# Tuning a nanobody against a Tsi6 domain protein

The target is a Tsi6 domain-containing protein from Rheinheimera, possibly just one domain of it: MGTKRDMLDQQLLSAAFESINTHLKYEKGNLGLEIIRSQLQWLLDYARGNTLTGSKLKDIALGQLAMREVETLDMELAEKLYEIQSVVNEIK

The starting binder is a nanobody (VHH): QVQLVESGGGLVQAGGSLRLSCAASGYTDSIVIIGWFRQAPGKEREGVAAMWTSDGLILYADSVKGRFTISRDKGKNTVYLQMDSLKPEDTATYYCAAITSDPGGRNSFQWGQGTQVTVSS

This is the structural model for those sequences.
């Protein structure tokens, strides 16, 4: 059937990535949000087949970062990050 | 379970340097990201620097790039924050923090108690 990459929803990843970028325009230097953006970028690259391995899947911590850094700012984005983390937990 | 203990804070004049240490103990193999956050009075806690343990990828907050360096010893149980060219704006309580992953794949955040850094003009 599909690969691990195919389980990741590219539309959901892209929506979360755009939302985090919007927040970073107003939250300059927020390392928690920068870490979220970095992890979303890596997951997009992984889902698109632009990485050789899934070795960084175990490092994805969007759920904890969303709880700590995002819920008070944007619960809709936090929920997207939780959904993404749930898929990562299944495939890592 | 992981415990984090910071040290190395103090009072320094602007332009000076300090080196913070974070000693990790317990189930340290579970740490996937380790780094530093800070909180100045009246402000929200903000991330300063982070390191992924798997490949050593490092991120810095824009406000500290080029002045602060995160590193770890070969044993992976101590993480450092070298702070150079310090400014009064760097005055804050600095916290070591780690993201851990348990065998079930759940992540958790662990915090130290913090160490005070005060930069005077």
């Amino acid at each position: 059937m599909g690969t691990k990459r195919d389980m990741l929803d590219q539309q959901l990843l892209s929506a979360a990535f755009e939302s985090i970028n919007t927040h970073l325009k107003y939250e300059k230097g927020n390392l928690g949000l920068e870490i979220i953006r970095s992890q979303l970028q890596w997951l997009l690259d992984y889902a698109r087949g632009n990485t050789l391995t899934g070795s960084k899947l175990k490092d994805i911590a969007l759920g904890q970062l969303a709880m700590r850094e995002v819920e008070t700012l944007d619960m809709e984005l936090a929920e997207k990050l939780y959904e993404i983390q749930s898929v990562v937990n299944e495939i890592k | 379970q992981v415990q984090l203990v910071e040290s190395g804070g103090g009072l320094v004049q602007a332009g000076g340097s300090l080196r913070l240490s974070c000693a990790a103990s317990g189930y340290t193999d579970s740490i996937v990201i380790i780094g530093w956050f800070r909180q100045a009075p009246g402000k929200e806690r903000e991330g300063v620097a982070a390191m992924w343990t798997s490949d050593g990828l490092i991120l810095y907050a824009d406000s500290v790039k080029g002045r602060f360096t995160i590193s770890r010893d070969k044993g992976k149980n101590t993480v450092y924050l070298q702070m150079d060219s310090l400014k009064p704006e760097d005055t804050a309580t600095y916290y070591c923090a780690a993201i851990t992953s348990d065998p079930g794949g759940r992540n958790s955040f662990q915090w130290g108690q913090g160490t005070q850094v005060t930069v005077s003009s």

The site is mostly helical and mixes nonpolar patches with charged residues. From the binder's CDR2 loop, W52 and L59 rest on target I35, S54 hydrogen-bonds to target D59, and D55 forms a salt bridge with target K56. From CDR3, I99 lies against target A61 and L65, N107 meets target I60, A61 and Q64, and F109 leans on target R68.

Residues are numbered sequentially along each chain, not by an antibody scheme. Every structure and outcome here comes from computation, with no experimental measurement behind it. Each variant is built on, and compared with, the best design so far, called the current lead.

1. W52F/S108L is favored by the calculation and becomes the current lead. The smaller ring at binder position 52 keeps its contact with target I35 and Q39 but gives up target D59, while binder D55 settles against target K56. In CDR3, position 108 only grazes target Q64 before and after. Tryptophan's full bulk seems unnecessary, though neither change can be credited alone.

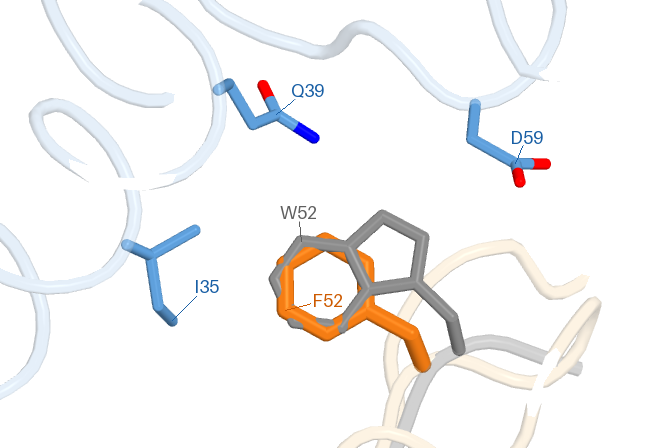
W52F beside target I35, Q39 and D59, with the old side chain in gray, the new one in orange and target residues in blue. These views use one predicted model apiece and draw its polar contacts as dashes; a bond that most other predictions lack is treated as absent in the text.

2. D55N/L108I is strongly disfavored, and the model cannot place the binder reliably. Asparagine is close to aspartate in shape but lacks the charge that pairs with target K56. Since binder L108 hardly reaches the target, that missing charge is the likelier cause.

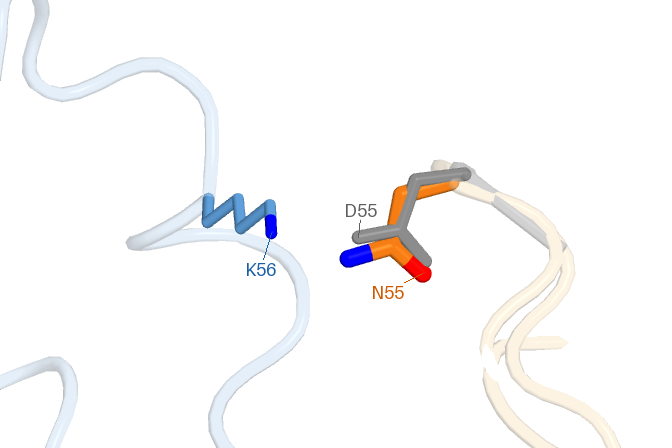
D55N near target K56, with the variant laid onto the earlier design's pose.

3. With F52H/L59S, the calculation strongly disfavors the variant and finds no dependable binding geometry. In the current lead, F52 touches target I35 and Q39, and L59 touches target E34 and I35. Making both smaller and more polar probably strips the nonpolar cover from that isoleucine.

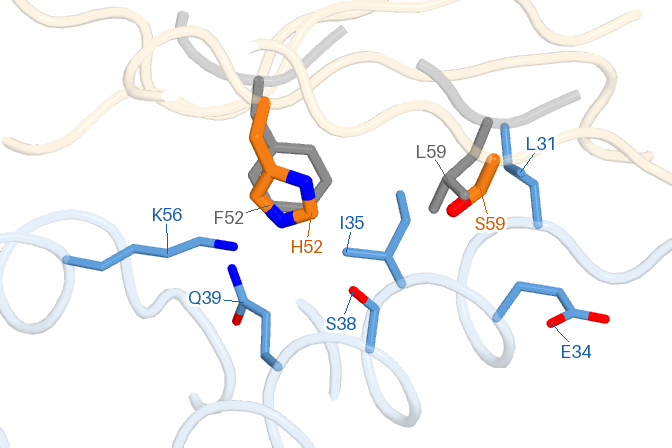
F52H/L59S among target L31, E34, I35, S38, Q39 and K56.

4. F52Y is disfavored. It adds only a hydroxyl to the ring lying against target I35 and Q39. That group may lack room or a hydrogen-bond partner at the ring's tip, but the modelled complex is too uncertain to say.

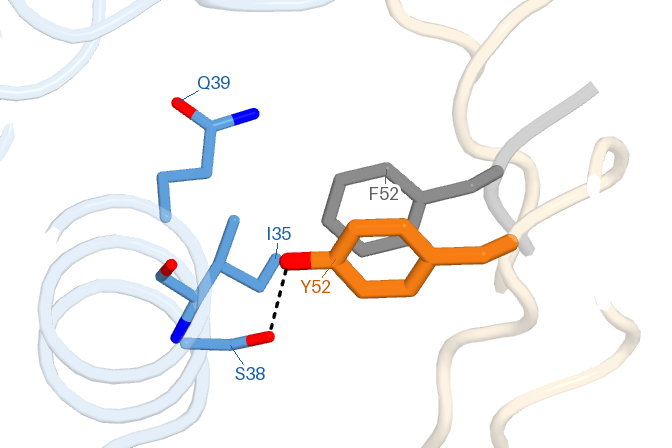
F52Y with target I35, S38 and Q39.

5. F52I/L108S comes out about even, so the current lead stays. Isoleucine just brushes target I35, where phenylalanine rests on both I35 and Q39, and binder position 108 remains at the fringe of target Q64. The contacts do not explain why less packing costs nothing, but position 52 apparently does not require a ring.

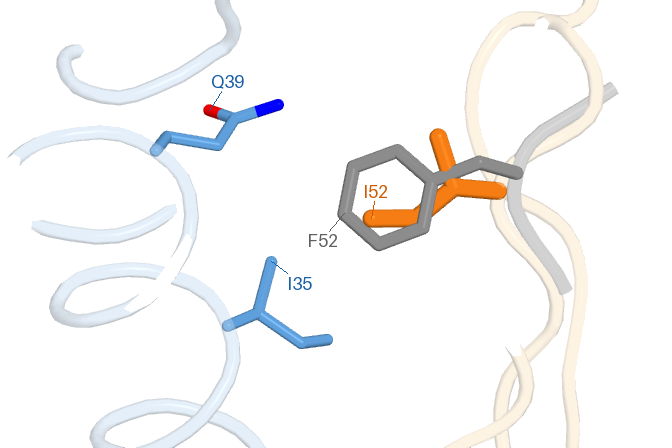
F52I next to target I35 and Q39.

6. D55L/L57W is heavily disfavored by the calculation. Leucine cannot form the salt bridge to target K56, and tryptophan adds a large ring at a CDR2 position that only skims target S38. No trustworthy pose emerges, so lost charge, added bulk or both could be responsible.

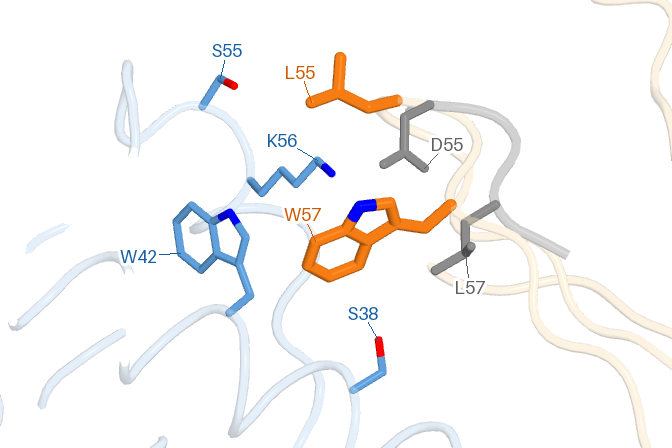
D55L/L57W with target S38, W42, S55 and K56.

7. The single change G105Q is disfavored. This CDR3 glycine sits at the edge of contact with target N89 and K92, and with glutamine the binder's placement becomes unclear. Glycine allows close approaches and unusual backbone angles, either of which the loop may need here.

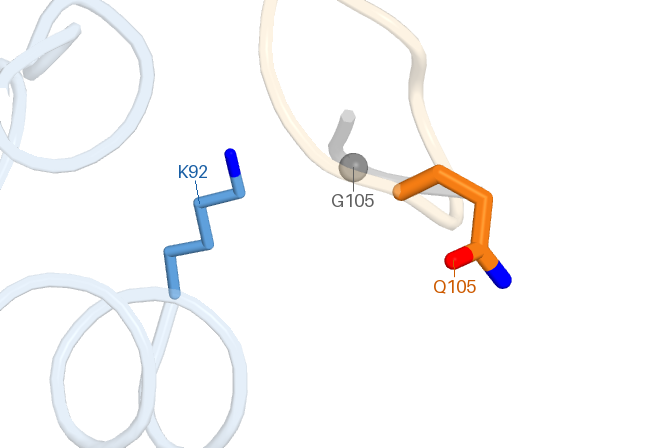
G105Q beside target K92.

8. Pairing F52Y with S101G gives a strongly disfavored variant with no settled pose. The tyrosine again alters the ring facing target I35 and Q39, while glycine replaces a CDR3 serine in faint contact with target K92. The setback exceeds that of F52Y alone, suggesting that S101G adds a cost, perhaps by loosening the loop.

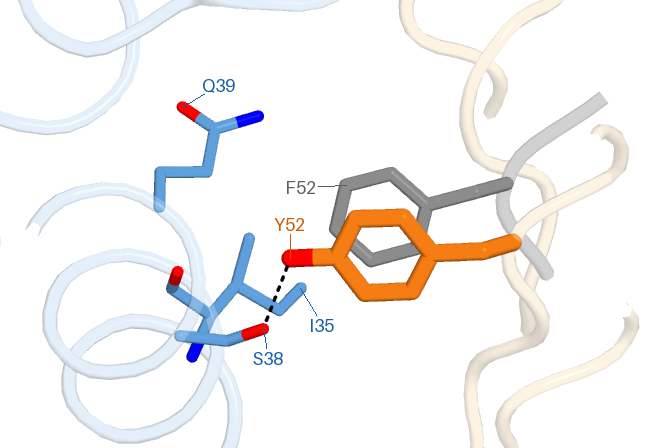
The F52Y change of this pair, with target I35, S38 and Q39.

9. L59S/F109E is sharply disfavored, and its docking is uncertain. Serine removes most of the side chain that covers target E34 and I35. Glutamate could in principle pair with target R68, but it sacrifices the ring lying against that arginine. Any charge attraction seems too little to offset the lost packing.

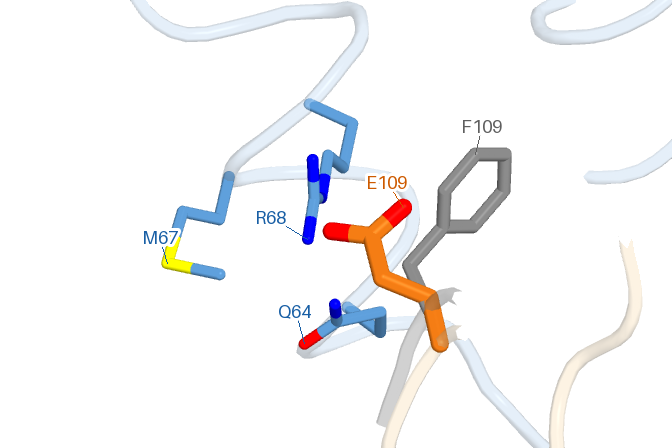
F109E near target Q64, M67 and R68, overlaid on the earlier design's pose.

10. S101G/F109L is disfavored by a wide margin. Leucine keeps binder position 109 nonpolar but offers no flat aromatic face to target R68, which may matter because arginine often stacks on rings. With no reliable structure, and the serine near target K92 also gone, the cost cannot be divided between the changes.

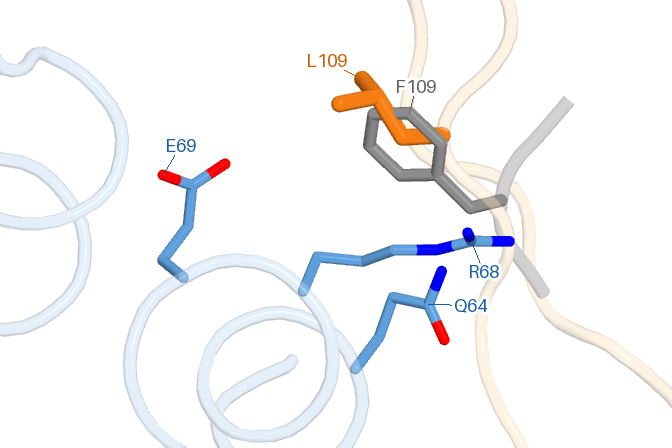
F109L with target Q64, R68 and E69.

11. I99V is disfavored by the calculation. The isoleucine fits against target A61 and L65, and valine is one carbon shorter. The new pose is doubtful, but a reasonable inference is that this nonpolar patch needs the longer reach.

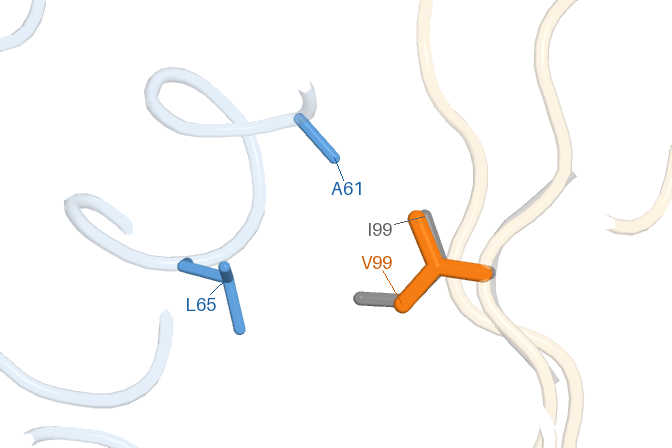
I99V facing target A61 and L65.

12. I33V/S54Y is strongly disfavored and yields no convincing complex. Binder I33, in CDR1, makes only glancing contact with target I35 and Q39, whereas S54 hydrogen-bonds to target D59. Tyrosine carries its hydroxyl much farther out and probably cannot keep that bond, although I33V may contribute too.

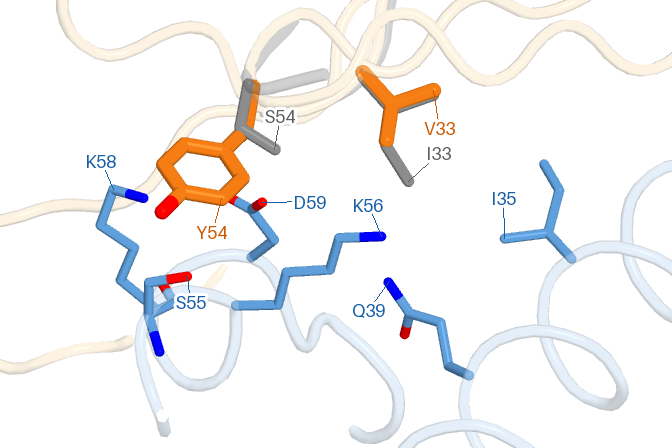
I33V/S54Y laid onto the earlier design's pose, with target residues including I35, Q39, K56 and D59.

13. L59F is strongly favored and is carried forward. Leucine reaches target E34 and I35, and phenylalanine extends that contact along the helix to L31 and S38. Elsewhere, binder F52 gains contact with target D59 and binder I99 with target Q64, while binder D55 loses its packing against target K56. This change stands alone, so it earns the credit, most likely because the broad ring covers more of the helix.

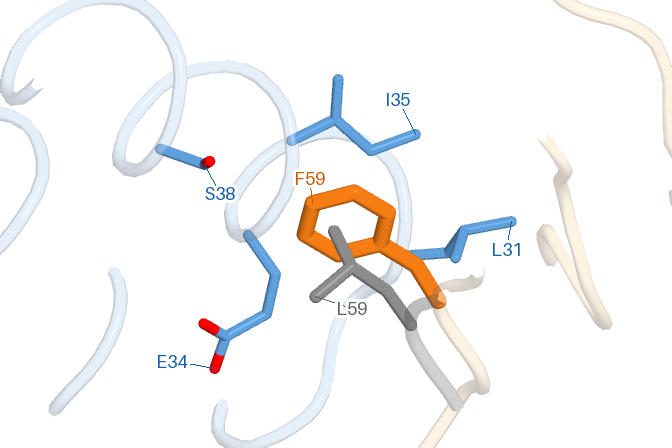
L59F alongside target L31, E34, I35 and S38.

14. N107L is heavily disfavored, leaving the binder without a well-defined position. In the current lead, N107 hydrogen-bonds to target Q64 through its backbone, which leucine could also do, so that contact does not explain the result. The polar side chain may help shape CDR3 or simply suit its surroundings better.

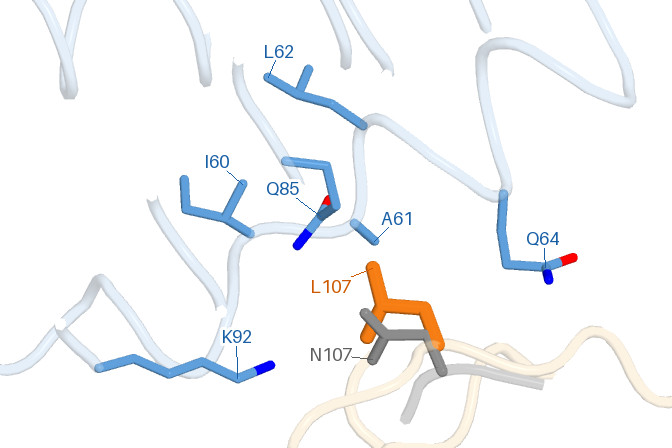
N107L on the earlier design's pose, near target residues including I60, A61 and Q64.

15. V32I/F52Q is favored, and the pair joins the current lead. In CDR1, isoleucine rests on target D59 as valine does. Glutamine trades the ring's packing on target I35, Q39 and D59 for a hydrogen bond to Q39, and binder F59 loses touch with target L31. A well-placed amide can apparently stand in for the ring, though the gain may come from either change.

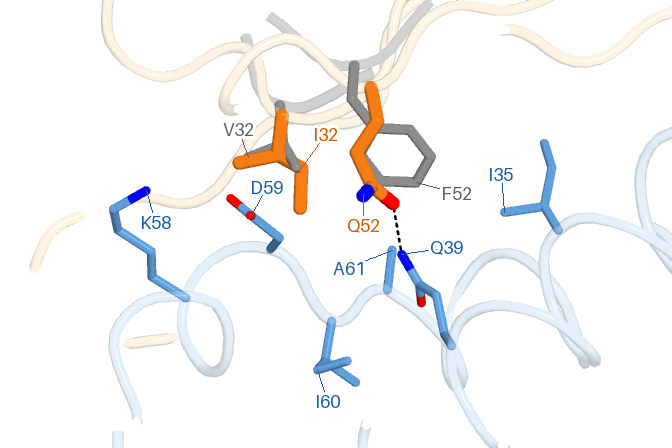
V32I/F52Q with target residues including I35, Q39 and D59.

16. S101N/L108S is favored by the calculation, and both changes are kept. Where serine scarcely reaches target K58 and K92, the longer asparagine hydrogen-bonds to the backbone of K58 and to K92. Binder position 108 returns to its original serine and still only grazes target Q64, so the new bonds are the likelier source of the gain.

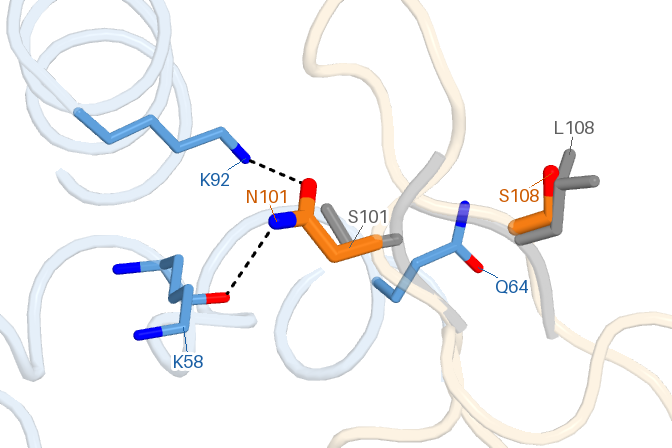
S101N/L108S with target K58, Q64 and K92.

17. The reversal N101S is disfavored, so asparagine stays. The hydrogen bonds to target K58 and K92 give way to marginal contact. Because binder position 108 is unchanged, this variant isolates the benefit of N101.

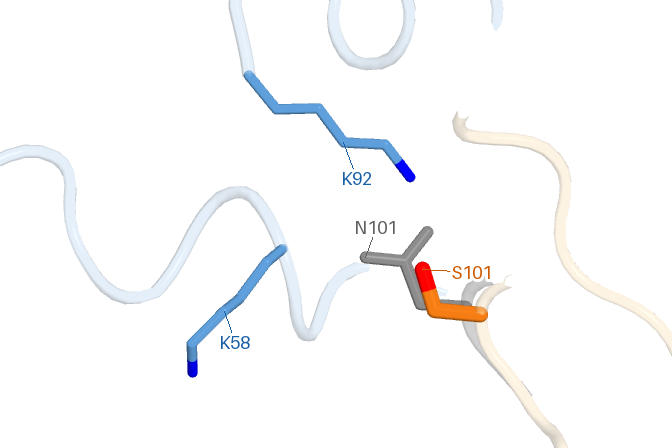
N101S beside target K58 and K92.

18. F59L/N101S is strongly disfavored. Beyond losing the bonds from position 101, the binder gives up its contact between position 59 and target S38, along with a backbone hydrogen bond between its framework D62 and target G29. The drop is larger than for N101S alone, which again supports phenylalanine at 59.

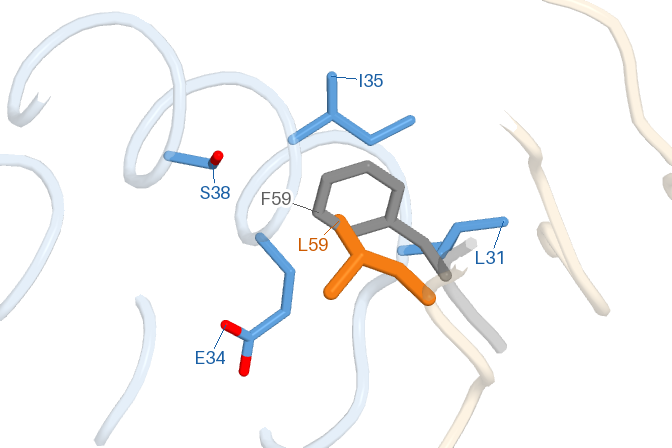
F59L with target L31, E34, I35 and S38.

The best design overall is variant 16, which carries V32I/W52Q/L59F/S101N relative to the start. The calculation strongly favors it over the starting nanobody and predicts its interface with confidence.

Its sequence is: QVQLVESGGGLVQAGGSLRLSCAASGYTDSIIIIGWFRQAPGKEREGVAAMQTSDGLIFYADSVKGRFTISRDKGKNTVYLQMDSLKPEDTATYYCAAITNDPGGRNSFQWGQGTQVTVSS

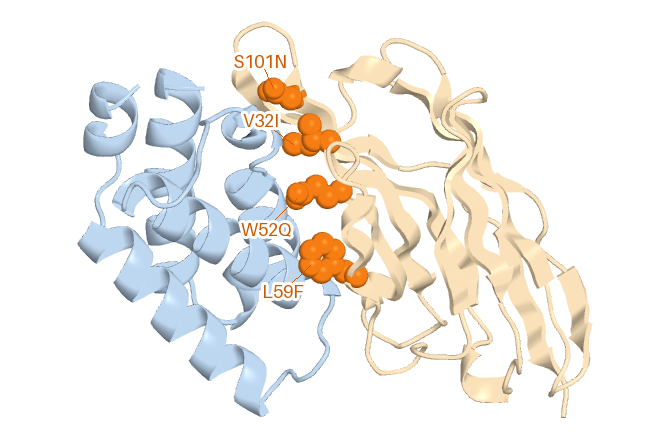
The whole final complex, with the target in pale blue, the binder in pale orange and side chains that differ from the start as orange spheres.

For this target, the predictions most clearly favor a phenylalanine at binder position 59, spread over target E34, I35 and S38, and an asparagine at 101, bonding to target K58 and K92. Binder position 52 accepts several kinds of side chain. Glutamine, which bonds to target Q39, is favored there in combination with binder I32, while tyrosine is disfavored. Position 108 appears to contribute little.

The predictions also favor keeping the full length of binder I99 against target A61 and L65, glycine at 105 and asparagine at 107. Evidence from paired changes, which is less certain, supports a negative charge at binder 55 for target K56, a small hydrogen-bond donor at 54 for target D59, and an aromatic ring at 109 for target R68. The changes to avoid are those that shrink the nonpolar side chains at 59 and 99, remove the charge at 55, put glycine at 101, or bring bulky or greasy replacements to 54, 105 and 107.